# Tuning a minibinder against the ferric uptake regulation protein

Target, the bacterial ferric uptake regulation protein: MERSTRQRTAICDAIAAAGRPLSALEVLEAARVDVEGLGIATVYRNLKLLLEDGAITLVQLANDGPRYEMAGHAHHHHFQCTCCQRVFDVHQCPGDLAKLAPPGFSVESHEITLYGHCEDCQAPVSKSKSAPKSSTGKASKPAPCGHKHSLPRPSSKTI

Starting binder, 84 residues: MKKEWEKITVTAESASGSYQGSLSLNNDKLYLTFSSSSPTEIFKKSFSDDSLNEIIRLIVEKLAKKLNKKGDPIRIRIDLYLAN

In silico complex, binder last:
Amino acid sequence: MERSTRQRTAICDAIAAAGRPLSALEVLEAARVDVEGLGIATVYRNLKLLLEDGAITLVQLANDGPRYEMAGHAHHHHFQCTCCQRVFDVHQCPGDLAKLAPPGFSVESHEITLYGHCEDCQAPVSKSKSAPKSSTGKASKPAPCGHKHSLPRPSSKTI
Amino acid sequence: MKKEWEKITVTAESASGSYQGSLSLNNDKLYLTFSSSSPTEIFKKSFSDDSLNEIIRLIVEKLAKKLNKKGDPIRIRIDLYLAN
Repeated sequence: MERSTRQRTAICDAIAAAGRPLSALEVLEAARVDVEGLGIATVYRNLKLLLEDGAITLVQLANDGPRYEMAGHAHHHHFQCTCCQRVFDVHQCPGDLAKLAPPGFSVESHEITLYGHCEDCQAPVSKSKSAPKSSTGKASKPAPCGHKHSLPRPSSKTI
Repeated sequence: MKKEWEKITVTAESASGSYQGSLSLNNDKLYLTFSSSSPTEIFKKSFSDDSLNEIIRLIVEKLAKKLNKKGDPIRIRIDLYLAN
């Protein structure tokens, strides 16, 4: 009883801390920090329960297995790197797609996924001697304590 | 050339089925393909943000008319393949 609660909490916390949608294998690796010997079958079982409870949502990709992220209510879109297969959140796309359907149609949901190369997987151009000095323009390492519209951070202080 | 994407696939699903339309950019020309049809060139499209949204809306409208004539809810999926 307490073991299964710890396993579910570790899995949910791994997803919450990731800041991006994770595959089941990525969830396994992240949650094993808190639960030694966690198995992939246990991860899938808990992901199913978390989906049923509405705590997480499933991210479907065109030609790859699903990813899992904390449930959210903001418009959210995704980007998959076609090199490393990691998926990232995209909070805005070019233009306003709020009115996708013409009048008289009922759109239950819409989802946008971008496919390209992430910063880490952009191949150094073969004629480029080194990475450009501009350091890609990303902020330095993001601070770990992300603040989402999820529950208060109950466990991030313990372990 | 100033292309930021190579292909857009729009899928519309409802209880009655699923239809897909694809838009491809090749040498500054746009090609539209529905499921098993041959590609059709679309002339004179600007690639501004407003133009892309309008094109996607038109594809969604065409798919919805094939799929849902009676107000069944539709799920829309857009897959946008960026140029490398």

At the outset, the binder's strand 4 paired through backbone hydrogen bonds with the target segment from S106 to Y115. Beside it, the binder's helix 1 lay against the target's L97, L100, P102 and F105. All structures and binding outcomes here were predicted by computer, not measured.

Each variant was built on the baseline, the best design up to that point. Mutations are always in the binder, and residues numbered above 84 are always the target's.

## The paired strand

V60→T, I76→P and L80→M were predicted to shift binding unfavorably from the starting design. T60 largely let go of L100, while M80 kept leucine's contacts. Proline has no backbone NH to donate, and P76 lost the hydrogen bond to S109, plausibly weakening the pairing despite new contact with V107.

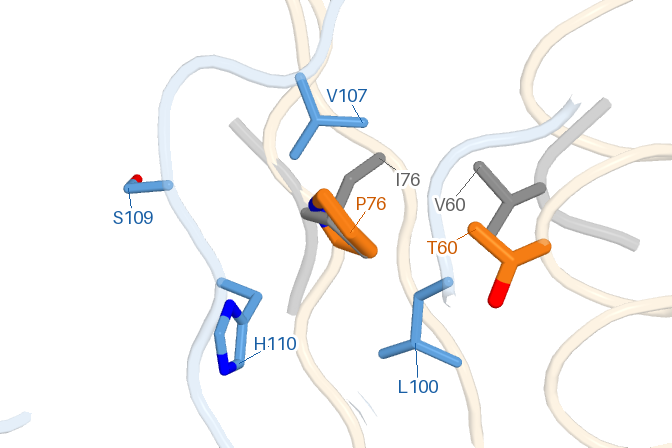
I76→P and V60→T near the target's L100, V107, S109 and H110, with old side chains gray, new ones orange and target residues blue. Only one of the repeated predictions is pictured each time, with dashes for its possible hydrogen bonds; some don't hold up in repeat predictions, and the text doesn't count them.

I74→L, I76→L and Y81→F likely made a tighter binder, and this variant became the baseline. Both leucines kept their backbone bonds, while L74 gained F105 and L76 added L100 and V107 to its contact with H110. F81 rested against Y115 as tyrosine had. Leucine branches farther from the backbone than isoleucine, which may help it reach these nonpolar partners.

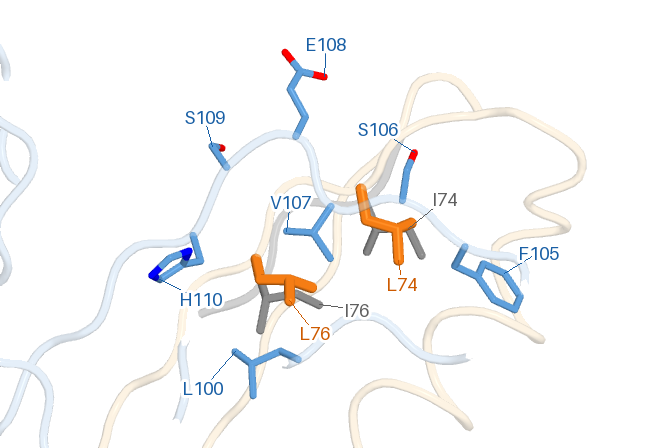
I76→L and I74→L with the target's L100, F105, V107 and H110.

For L74→M, R75→E, L80→K and L82→F, predicted affinity was severely compromised. No reliable complex emerged, so only the old contacts offer clues. R75 had formed a salt bridge with E108, which glutamate would repel, and lysine put a charge where L80 had met the nonpolar L114.

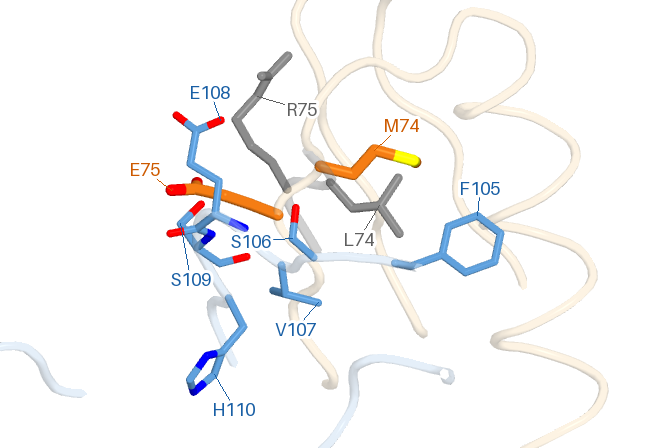
L74→M and R75→E, overlaid on the earlier pose, near the target's F105 and E108.

My read on R57→W, I78→L and F81→S was a probable loss in affinity. W57 reached L100 and L78 retained I112, but the small S81 hardly met Y115. The binder's L76 also lost L100, while its L82 gained L114. Giving up the ring against Y115 may have contributed.

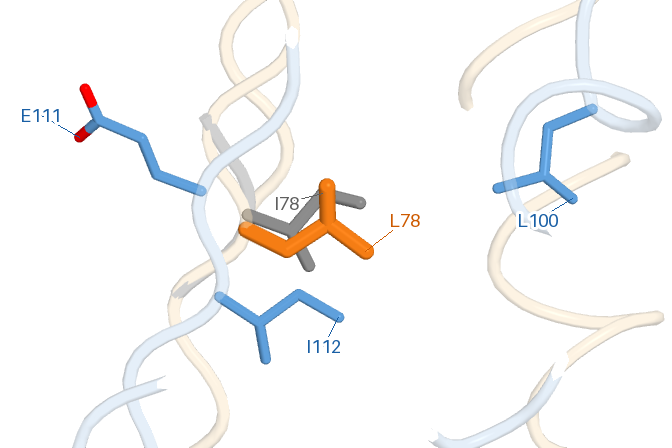
I78→L beside the target's L100, E111 and I112.

## Where strand and helix meet the target

Given A64→L, L76→H, D79→A and L82→M, the variant was expected to fall far short of the baseline in binding. Its placement was uncertain. Polar histidine may have suited L100 and V107 poorly, alanine could not keep D79's hydrogen bond to Y115, and leucine may have crowded the spot where A64 met F105.

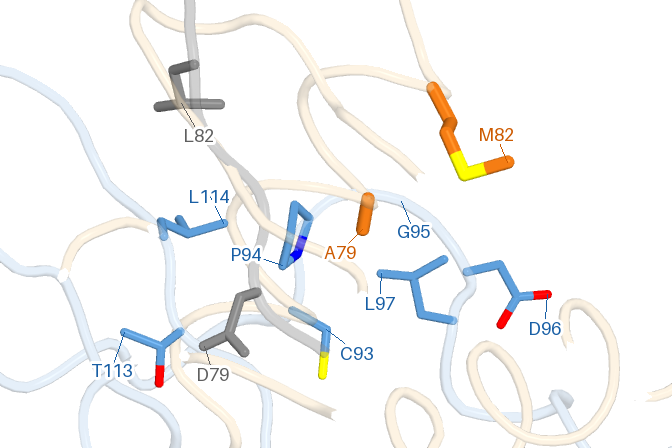
L82→M and D79→A, overlaid on the earlier pose, with the target's L97, T113 and L114.

The computed binding outcome for V60→W, L74→E and L76→N was a large loss. Again there was no trustworthy pose. The leucines that had touched F105, L100 and V107 became charged or polar, and such groups are costly to bury without partners. Tryptophan also added considerable bulk near P102.

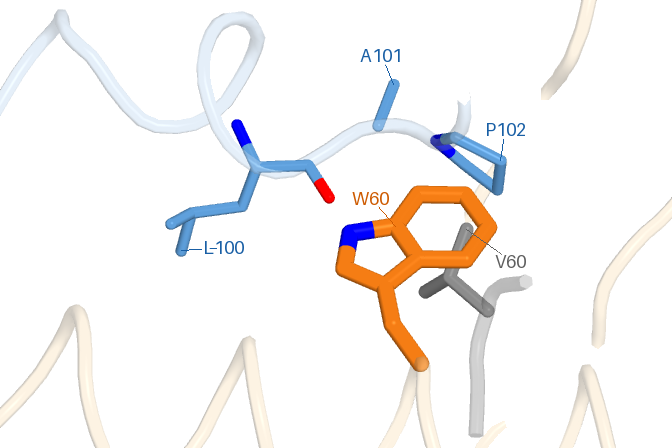
V60→W near the target's L100, A101 and P102.

Placed in the baseline, R57→E, P73→V and L76→F shifted predicted binding unfavorably. E57 met L100, V73 stayed against E108, and the binder's D72 gained a backbone bond to S106. F76 kept V107 and H110 but lost L100, suggesting that a flat ring fits here less well than leucine.

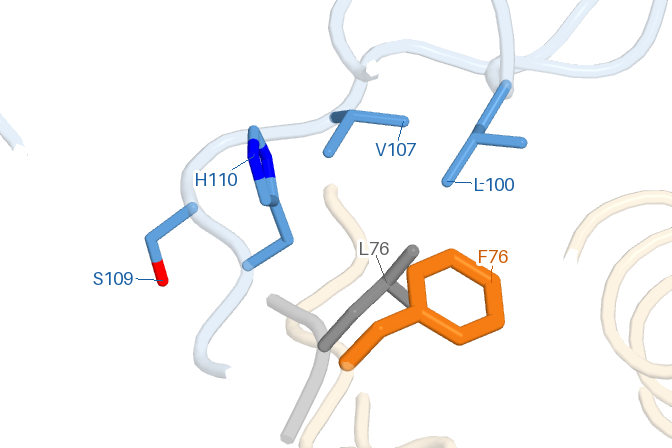
L76→F with the target's L100, V107, S109 and H110.

R77→N, I78→A, D79→E and F81→M likely made a far looser binder. Position 77 remained marginal, and E79 and M81 both kept contact with Y115. A78 preserved its backbone bonds but no longer reached I112, and the binder's L76 traded L100 for L97. Backbone pairing apparently needs well-fitted side chains to support it.

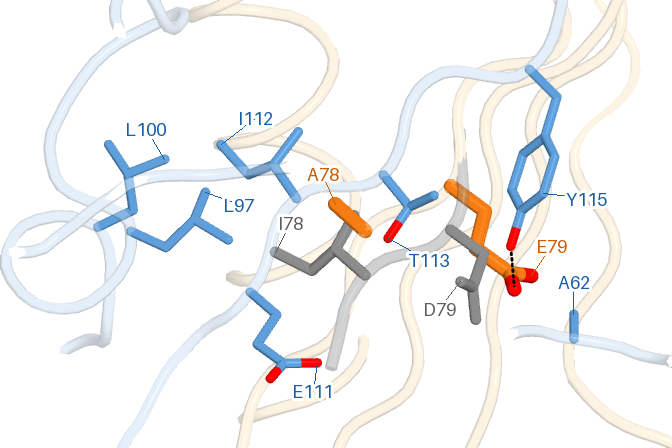
I78→A and D79→E with the target's I112, T113 and Y115.

With N53→Y, I78→K and F81→E, modelled affinity was badly compromised. The complex could not be placed with confidence. Charges replaced the nonpolar groups that had met I112 and Y115, a plausible cause, though the larger tyrosine near D96 and L97 may also have mattered.

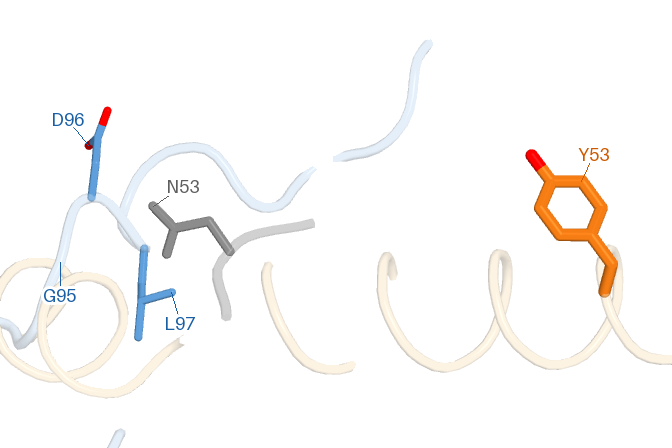
N53→Y, overlaid on the earlier pose, near the target's G95, D96 and L97.

## The edges of the site

I read E61→H, L80→I and N84→Q as a probable gain in affinity, and all three were carried forward. H61 made firmer contact with P102, and the longer Q84 formed a hydrogen bond with H117, which asparagine had only brushed. I80 kept L114 and its backbone bonds, and isoleucine generally suits strands. The individual contributions could not be separated.

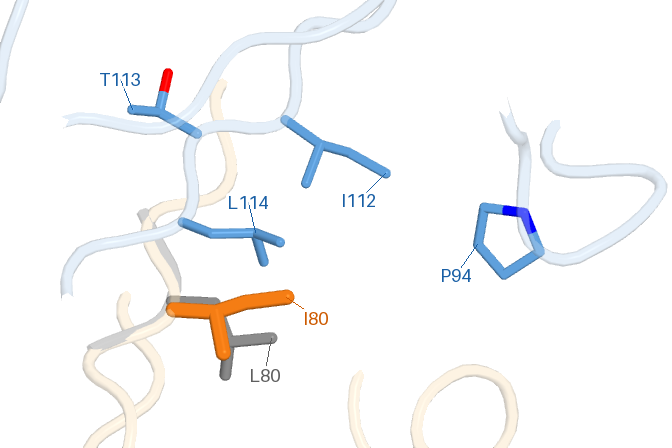
L80→I beside the target's P94, I112, T113 and L114.

With I56→S, R57→E, L67→F and P73→G, the variant was expected to bind less well than this baseline. S56 still touched L100, but E57 nearly lost it, and F67 only grazed F105. Glycine gave up most of proline's contact with E108 and may have loosened the loop entering strand 4.

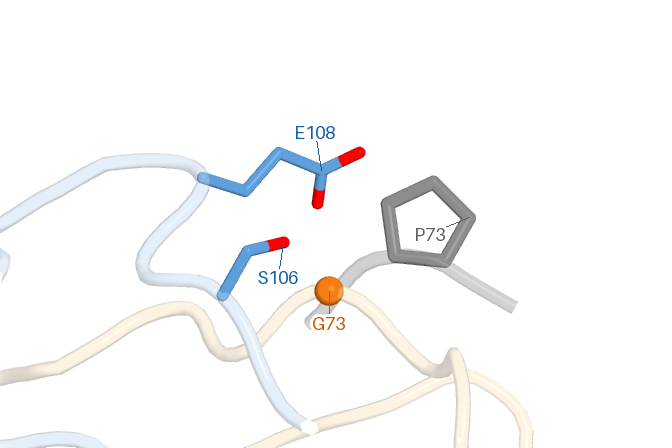
P73→G near the target's S106 and E108.

The predicted result of R57→E, H61→N, K65→R and L76→I was a loss in binding. N61 kept P102, and position 65 stayed clear of the target. Both E57 and I76 drew back from L100, which may explain the decline. Isoleucine at 76 had missed that residue in the starting design too.

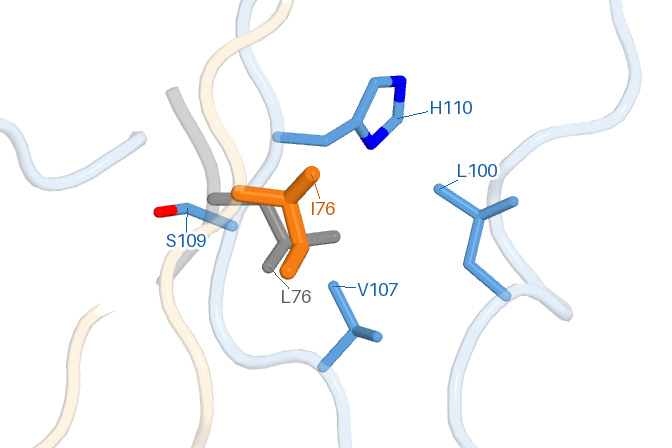
L76→I with the target's L100, V107, S109 and H110.

R57→H, P73→I, D79→E and Q84→D moved computed binding in an unfavorable direction. H57 retained L100, and I73 gained F105, V107 and backbone bonds. However, E79 kept Y115 without the target's A62, and D84 lost the bond to H117. The binder's V60, H61 and L74 also lost L100, P102 and F105, respectively, so the new bonds seemingly came at the cost of packing elsewhere.

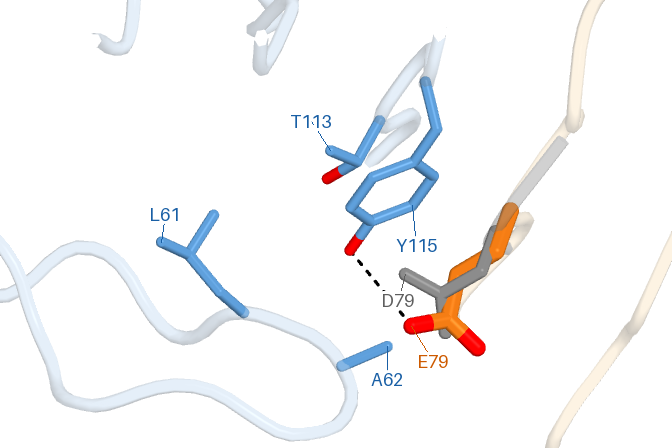
D79→E with the target's L61, A62, T113 and Y115.

## Helix 1 and the loops

S24→E, N53→M, I56→L and L82→F likely left the binder neither tighter nor looser, so the baseline stood. M53 exchanged a hydrogen bond to the P94 backbone for contact with P94, G95, L97 and L100. L56 kept L100, F82 moved its side-chain contact from Y115 to L114, and E24 stayed away from the target. The broader contact brought no net predicted benefit.

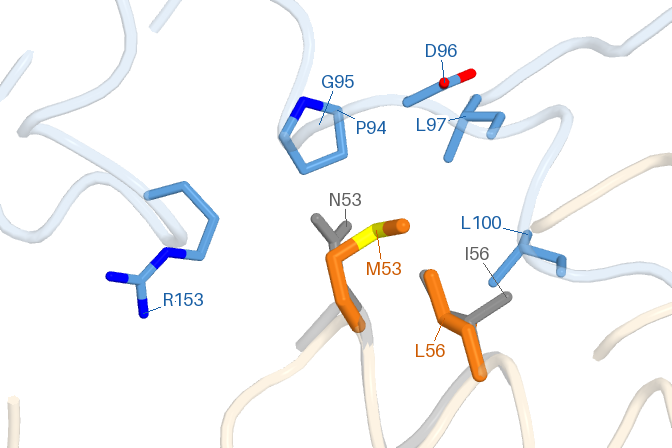
N53→M and I56→L, with the old binder overlaid on the new pose, near the target's P94, L97 and L100.

For L67→F, R75→H and D79→S, predicted affinity was essentially unaltered, and none was kept. H75 lost the E108 salt bridge but stayed against that residue and hydrogen-bonded to S109. S79 touched Y115 without aspartate's hydrogen bond, and F67 just skimmed F105. Neither lost polar interaction appeared indispensable.

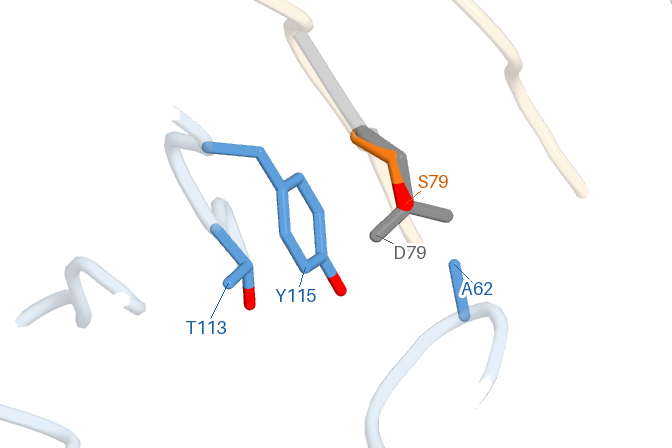
D79→S with the target's A62, T113 and Y115.

My reading of N53→W, L76→H, I80→W and L82→H was a probable large loss in affinity. No dependable pose was found. Histidines replaced leucines at nonpolar contacts, and the tryptophans may have been too large for the spaces beside P94 and L114.

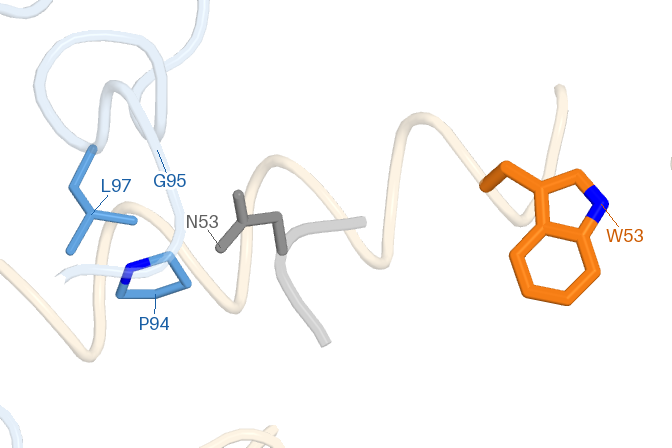
N53→W, overlaid on the earlier pose, near the target's P94, G95 and L97.

Given S36→G, N53→M, H61→Q and L67→I, the variant was expected to surpass the baseline in binding, and it took its place. M53 again traded its hydrogen bond for contact from P94 to L100, and I67 newly met F105. G36 lay away from the target, Q61 released P102, and the binder's V60 lost L100. The added nonpolar contact may have outweighed these losses, although M53 had also appeared in a neutral variant.

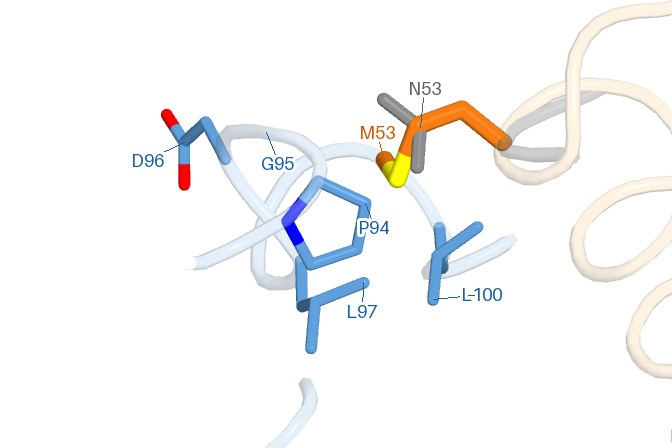
N53→M, with the old binder overlaid on the new pose, near the target's P94, G95, L97 and L100.

The modelled outcome for K2→R, D50→Y and S51→L was a loss in binding, and the baseline stayed. None of these loop positions had a steady target contact before or after. The binder's K70 lost F105, but the contacts do not explain why.

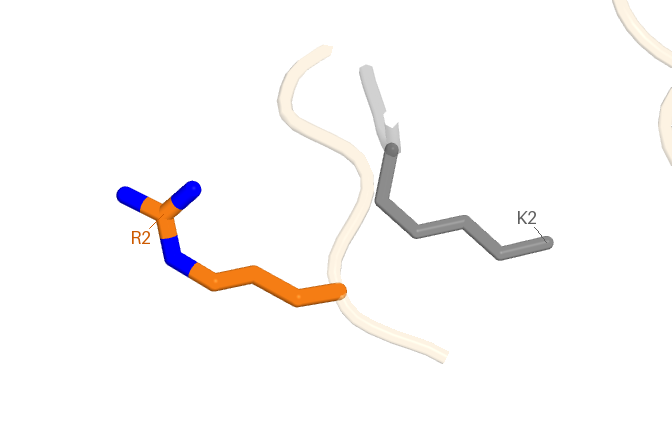
K2→R, with the old binder overlaid on the new pose and no target residue close enough to draw.

## What the target wants

The best design overall carried S36→G, N53→M, E61→Q, L67→I, I74→L, I76→L, L80→I, Y81→F and N84→Q. It was predicted to bind far better than the start, with a confidently modelled interface.

Final binder: MKKEWEKITVTAESASGSYQGSLSLNNDKLYLTFSGSSPTEIFKKSFSDDSLMEIIRLIVQKLAKKINKKGDPLRLRIDIFLAQ

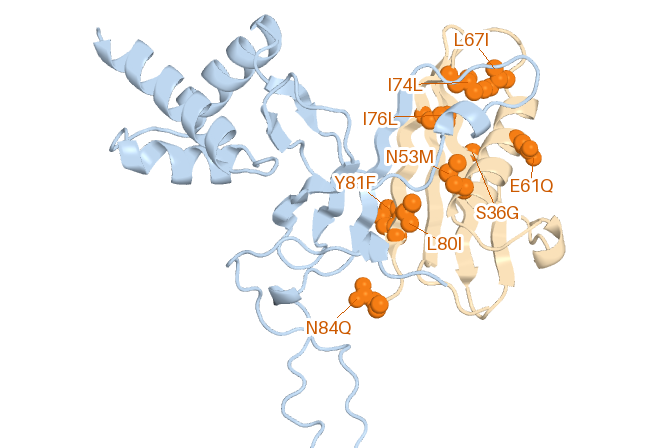
The final complex, with the target pale blue, the binder pale orange and side chains that differ from the start as orange spheres.

The predictions favor an intact strand pairing supported by medium-sized nonpolar side chains. On the binder, that means L74 against F105, L76 against L100, V107 and H110, I78 against I112, and I80 against L114. F81 and L82 cover Y115, and Q84 hydrogen-bonds to H117. Positions 75 and 79 appear to accept some other polar residues.

Beside the strand, the favored design places M53 and I56 against L100, R57 at the K99 backbone, V60 and A64 against P102, and I67 against F105. Every variant that replaced R57 or P73 was predicted to bind less well, though always with other mutations present.

The predictions argue against proline within the strand, charged or polar groups at 74, 76, 78 and 80, alanine at 78, and large aromatics at 53, 60 and 80. Because mutations came in groups, these preferences remain inferences.